Nanobody mutations against the RQC P-site tRNA stabilizing factor

The target is the bacterial RQC P-site tRNA stabilizing factor. Its site combines a short helical segment with neighboring strands and loops.

Target sequence: MRLDKYLKISRLIKRRTVANEACDAGRVLVNEQQVRASYQVKPGDIIEINMGTRAVRVEVLSVQENVGKNDAPLLYRLLR

Starting nanobody: QVQLVETGGGLVQAGGSLRLSCAASGNIFSLGVMGWFRQAPGKQRELVAAISSSGKTIYADSVKGRFTISRDNTKGSVYLQMNSLKPEDTAVYYCAAQGSSSPWSVYDYWGRGTQVTVSS

Computed backbone of the complex, before any changes:
Amino acid sequence: MRLDKYLKISRLIKRRTVANEACDAGRVLVNEQQVRASYQVKPGDIIEINMGTRAVRVEVLSVQENVGKNDAPLLYRLLR
Amino acid sequence: QVQLVETGGGLVQAGGSLRLSCAASGNIFSLGVMGWFRQAPGKQRELVAAISSSGKTIYADSVKGRFTISRDNTKGSVYLQMNSLKPEDTAVYYCAAQGSSSPWSVYDYWGRGTQVTVSS
């Protein structure tokens, strides 16, 4: 699954175009590296999203495509 | 406000089965996703399985087809049926739960863990 799609499906970034722009601007890191929006996400990846005043770090738990809005929290866990 | 207690761990021979239980107490109706994580000595804690309040499940690839997660929302309980156990499954197994409907998937509640040891 592409990173921009994963960010949208997981509800971490609501719009796929915004997720794509965030990747290009270097606001999204995977395993501490800037990646393209086309990066293929896998379980165990650590995604860091720069939200301006704070950064959010998550661990990818699943990359399932058929996940409804209410089940999106299955896909990742927030890291502290 | 929520406490999680795991039971059912122990020693089992390879190929055997165990069933883990997790009992929640306190404000159990505020719980969202519940799941099982495990940590082997010298390794990072990893997901084993998780289940949403609607019954949707995810599994780590290493346990698919061998382990089954289930949930009783009325009791606030979650279970892990572990079949065809391998020595690589040896770890401390932790019950965990998300405690809010926050858009962030935060596991706020963790049990103390139960040891599972699979001998060859």

On the target, the helix supplies D71, P73 and L74, the strands include V56, Y76, R77 and L78, and the loops include L12, R54, L61, S62 and Q64. Numbering is sequential along each chain, with no antibody scheme, and all mutations are in the binder. Every structure and outcome here is a computational prediction, and none comes from an assay. Each design is built from and compared with the parent sequence, meaning the best so far.

Design 1 is S52->D + I58->L + P103->G. In the parent sequence, S52 hydrogen-bonds to target D71 and touches L74, I58 rests against target S62 and L74, and P103 grazes target Y76. Incorporating these mutations is predicted to reduce affinity sharply. No reliable pose emerges. An aspartate facing target D71 could be repelled, though the three effects cannot be separated.

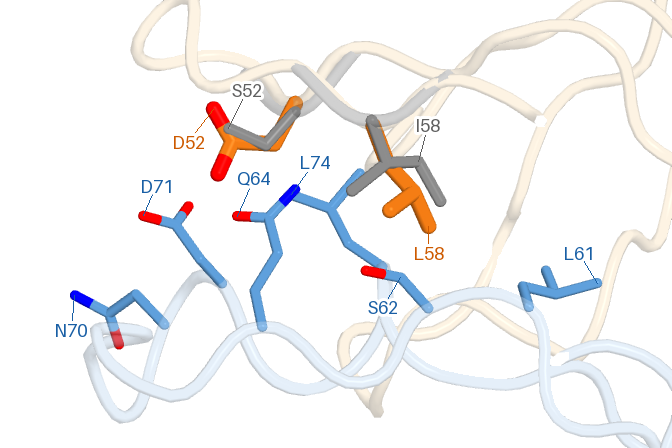
I58->L and S52->D overlaid on the parent pose near target S62, D71 and L74, with old side chains gray, new ones orange and target residues blue. Throughout, dashed lines are the polar contacts of just the one model drawn; only those that persist from model to model count as bonds in the text.

Design 2 is I58->M alone, changing the CDR2 residue that lies against target S62 and L74. This likely disfavors complex formation by a wide margin, and the binder cannot be placed with confidence. Methionine is also hydrophobic, so the compact, branched shape of isoleucine probably matters.

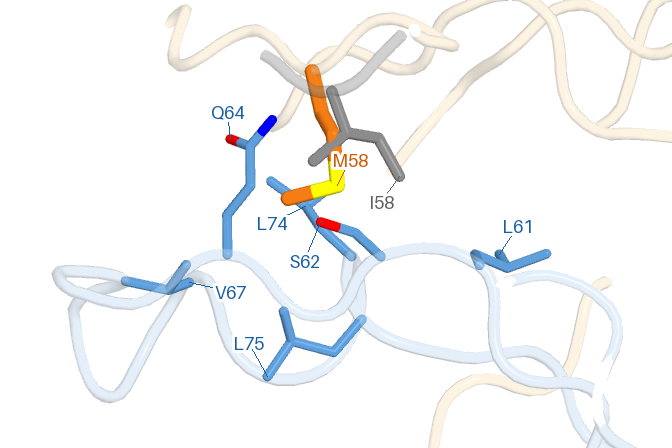
I58->M among target L61, S62, Q64 and L74.

Design 3 is V33->E + S54->G + S105->T. V33 in CDR1 covers target P73 and L74, S54 hydrogen-bonds to target D71, and S105 in CDR3 bonds to the target backbone at P73, Y76 and L78. In this variant, the binder's predicted hold is far weaker, with no trustworthy pose. Placing a carboxylate against a nonpolar patch is one plausible cause.

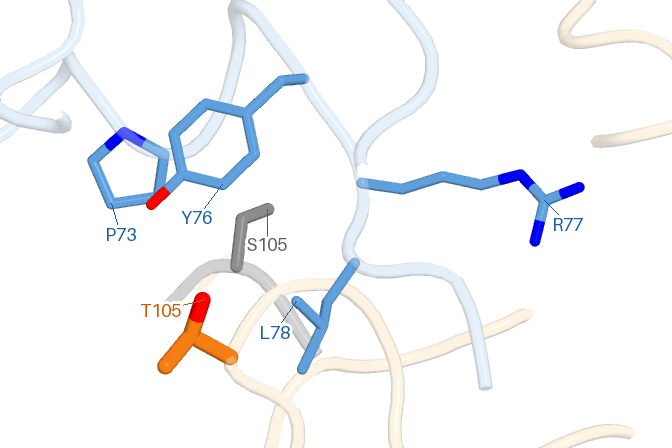
S105->T overlaid on the parent pose beside target P73, Y76, R77 and L78.

Design 4 is S52->A + W104->M + Y107->Q. S52 bonds to target D71, while in CDR3, W104 spans target L12, R54, V56 and L78 and Y107 leans on target R77. With these mutations in place, computed binding is much weaker than for the parent sequence. The new contacts are uncertain, but losing a hydroxyl and two aromatic side chains may loosen several anchors at once.

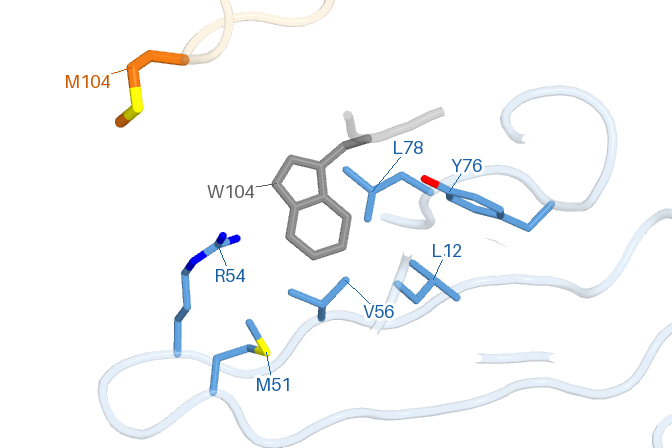
W104->M overlaid on the parent pose near target L12, R54, V56 and L78.

Design 5 is V33->I + K56->G + W104->Y. V33 touches target P73 and L74, K56 in CDR2 lies along target D71 and L74, and W104 covers the patch around target L78. Incorporating the three is expected to boost affinity, and this becomes the parent sequence. I33 keeps both contacts, G56 only brushes its neighbors, and Y104 sits on target L78. Binder Q98 and S105 each lose a hydrogen bond. The larger isoleucine may fit the helix better, but the contacts do not clearly explain the gain.

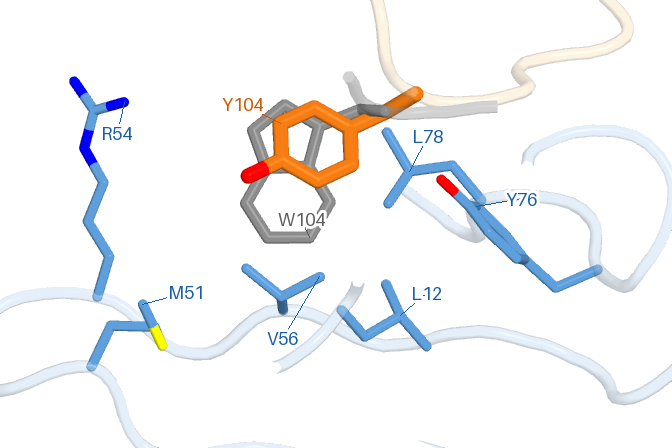
W104->Y with target L12, V56, Y76 and L78.

Design 6 is Q98->T, at a CDR3 position that now has no stable target contact. The mutation likely favors complex formation in the model and is carried forward. T98 makes no lasting contact either, but binder Y107 now reaches target L61. The benefit may be indirect, through the shape of CDR3.

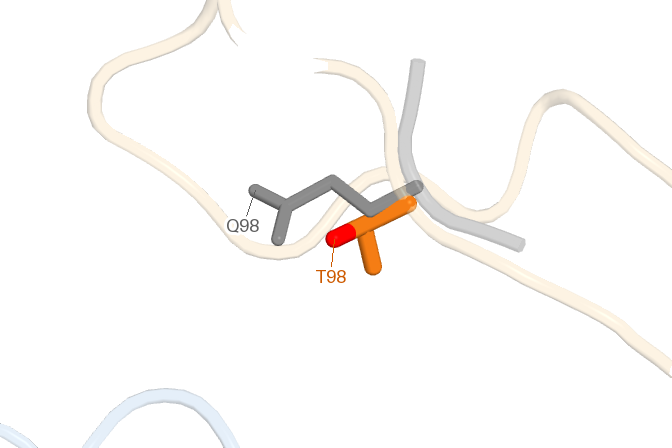
Q98->T, with no target residue near enough to draw.

Design 7 is I33->L + T57->A + Y104->I. I33 covers target P73 and L74, the T57 backbone bonds to target Q64, and Y104 currently touches target Y76 and L78. In this variant, the binder's modelled hold is weaker. L33 keeps its partners, but A57 loses the bond and I104 shifts to target P73. Binder F37, S52 and Y107 also lose packing, although I58 picks up target Q64. Poorer engagement of the target strand could account for the decline.

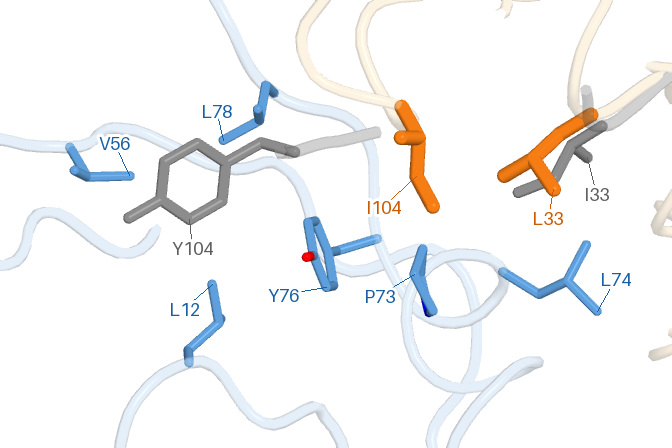
I33->L and Y104->I near target P73, L74, Y76 and L78.

Design 8 is I33->L + G56->A + Y107->K. I33 sits on the target helix, G56 skims target D71 and L74, and Y107 contacts target L61 and R77. With these in place, predicted binding is far weaker than for the parent sequence, and no dependable pose is found. Lysine beside target R77 may replace aromatic packing with repulsion, though it is not tested alone.

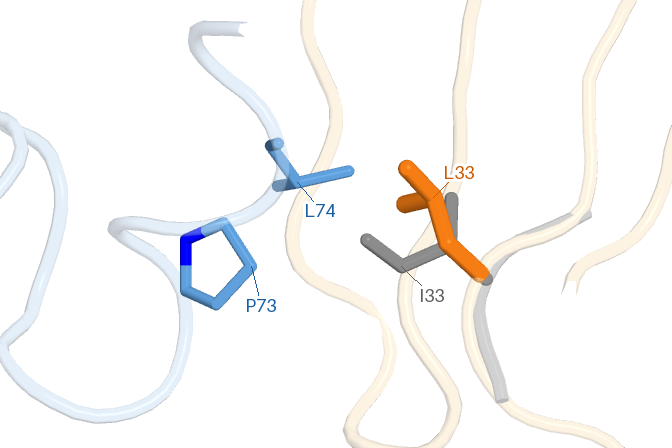
I33->L overlaid on the parent pose against target P73 and L74.

Design 9 is V106->E, at a CDR3 residue resting on target L78. Incorporating it is predicted to leave affinity about the same, so the parent sequence stays. E106 still touches target L78, while binder Y107 loses target L61. The methylene groups of glutamate may stand in for valine.

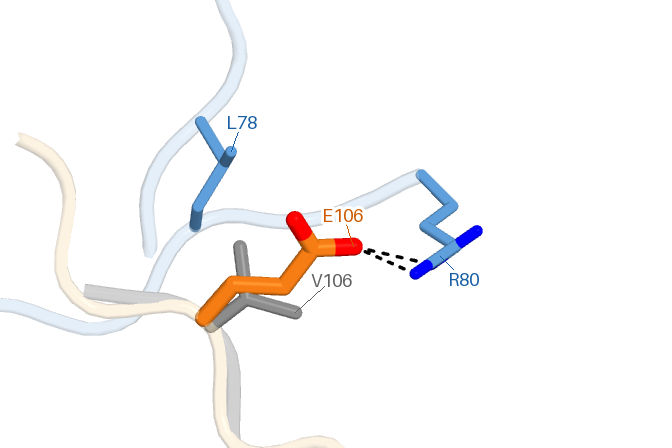
V106->E beside target L78 and R80.

Design 10 is G56->S + S101->R + S105->G. G56 hardly reaches the target, S101 has no steady partner, and S105 bonds to the backbone of target P73, Y76 and L78. The combination likely leaves complex formation about unchanged and is not kept. S56 gains a hydrogen bond to target D71, and G105 retains only the backbone bond with target L78. The gain and the losses may cancel.

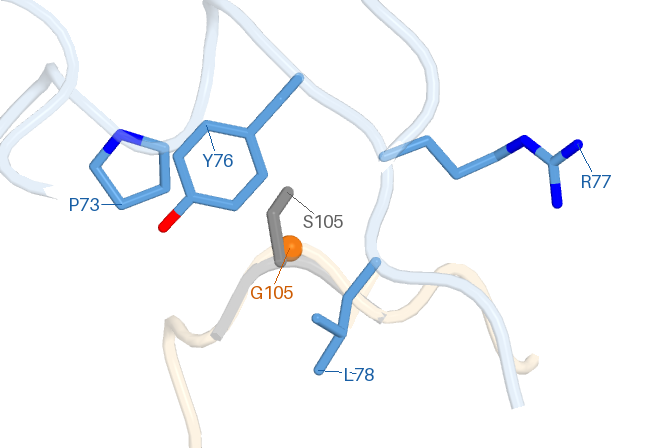
S105->G with target P73, Y76, R77 and L78.

Design 11 is S52->M, replacing the CDR2 serine that bonds to target D71 and touches L74. In this variant, the binder's computed hold is much weaker, and its placement is unreliable. Methionine cannot donate that hydrogen bond and is probably too bulky for the space.

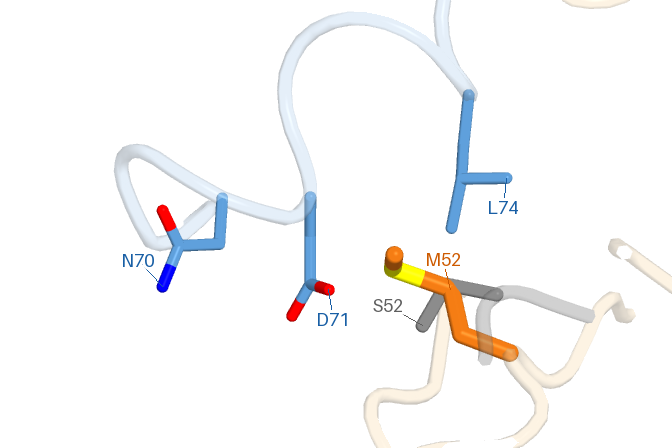
S52->M near target N70, D71 and L74.

Design 12 is Y59->R, at a CDR2 residue that just brushes target Q64. With it in place, predicted binding is about the same as for the parent sequence, which is retained. R59 makes the same marginal contact, suggesting that this side chain contributes little.

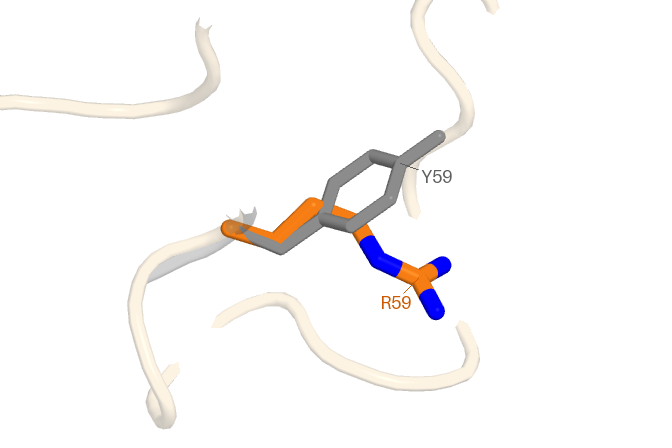
Y59->R, with no target residue close enough to show.

Design 13 is I33->P + G56->K + V106->T. I33 covers target P73 and L74, G56 grazes the target helix, and V106 meets target L78. Incorporating these is expected to reduce affinity. K56 gains packing and a bond to the backbone of target N66, and T106 keeps its contact. However, P33 loses target P73, binder T57 loses its bond to target Q64, and binder F37 and S105 lose packing. Proline may distort CDR1 and shift how the binder sits.

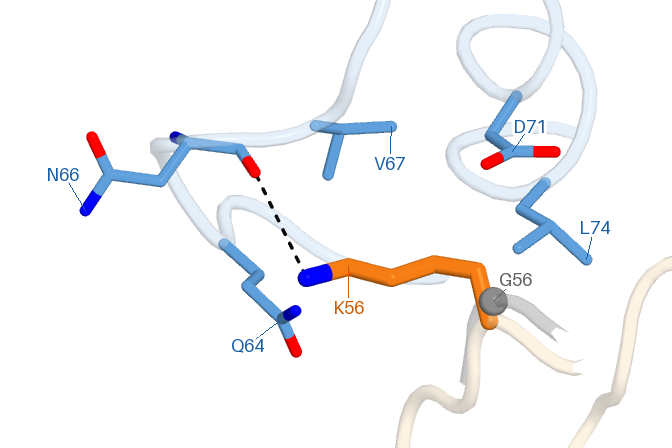
G56->K among target N66, V67, D71 and L74.

Design 14 is P103->R + V106->E + D108->K, all in CDR3. P103 has no steady contact, V106 touches target L78, and D108 forms a salt bridge with target R80. The set likely favors complex formation and becomes the parent sequence. E106 stays on target L78, but K108 loses the salt bridge and R103 approaches the like charge of target R54. These contacts do not explain the gain. Since V106->E alone is neutral, the improvement probably needs at least one of the other mutations.

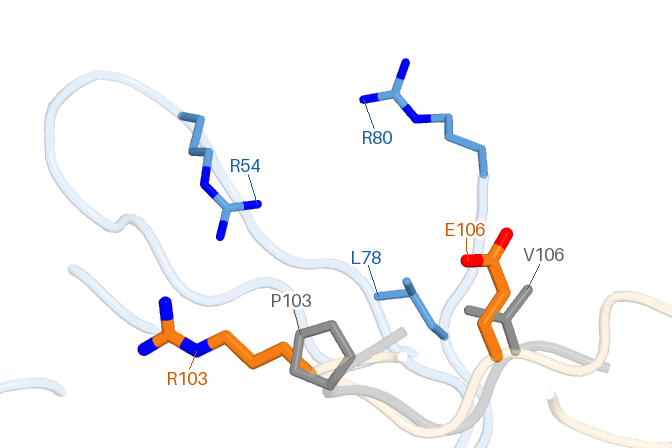
V106->E and P103->R near target R54, L78 and R80.

Design 15 is S52->G + G56->N + S105->R. S52 bonds to target D71, G56 lightly touches it, and S105 ties into the target backbone. In this variant, the binder's predicted hold is far weaker. N56 bonds to target V67 and D71, and the binder S53 backbone also bonds to D71. Yet G52 loses its bond, and R105 keeps only packing on target P73. The new bonds apparently cannot replace those of the two serines.

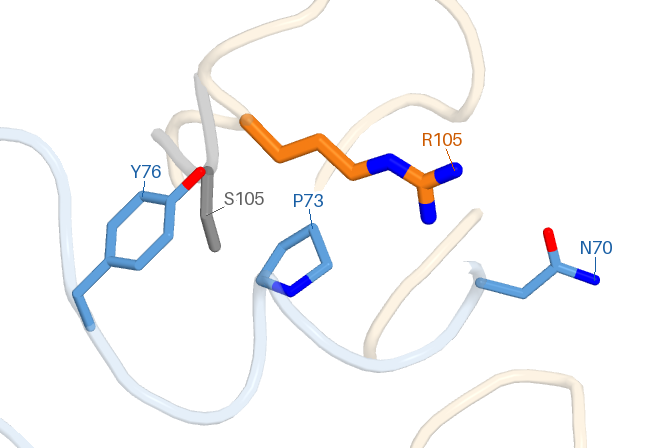
S105->R beside target N70, P73 and Y76.

Design 16 is I58->H, replacing the side chain against target S62 and L74. With it in place, modelled binding is much weaker than for the parent sequence. H58 moves onto target L61, which binder F37 no longer touches. As with methionine, a poor shape match beside target L74 is a reasonable inference.

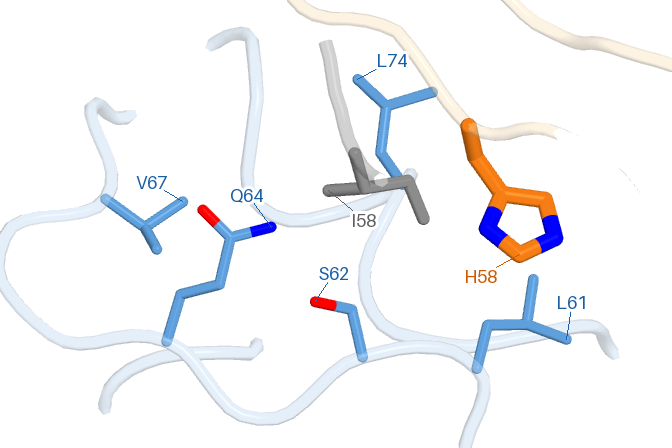
I58->H among target L61, S62, Q64 and L74.

The best overall is design 14, which carries V33->I + K56->G + Q98->T + P103->R + W104->Y + V106->E + D108->K. It is predicted to bind far better than the starting nanobody, with a confidently modelled interface.

Final sequence: QVQLVETGGGLVQAGGSLRLSCAASGNIFSLGIMGWFRQAPGKQRELVAAISSSGGTIYADSVKGRFTISRDNTKGSVYLQMNSLKPEDTAVYYCAATGSSSRYSEYKYWGRGTQVTVSS

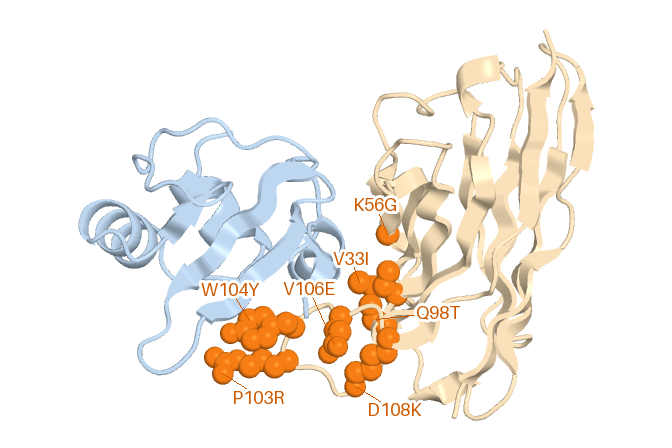
The final complex, with the target pale blue, the binder pale orange and side chains that differ from the start as orange spheres.

At the target helix, the predictions favor branched hydrophobic residues, with binder I33 over target P73 and L74 and binder I58 against target S62 and L74. Target D71 appears to suit small hydrogen-bond donors, supplied by binder S52 and S54. Along the target's Y76 to L78 strand, the favored CDR3 has aromatics at 104 and 107 and a small residue at 105 that preserves backbone pairing. Binder framework residues F37 and L47 cover target L61. Threonine is favored at binder position 98 despite making no steady contact, while 59 tolerates arginine and 106 glutamate.

The predictions argue most directly against methionine at binder position 52 and methionine or histidine at 58. They also disfavor glutamate, leucine or proline at 33, larger residues at 105, and loss of either CDR3 aromatic, although that evidence comes only from combined mutations.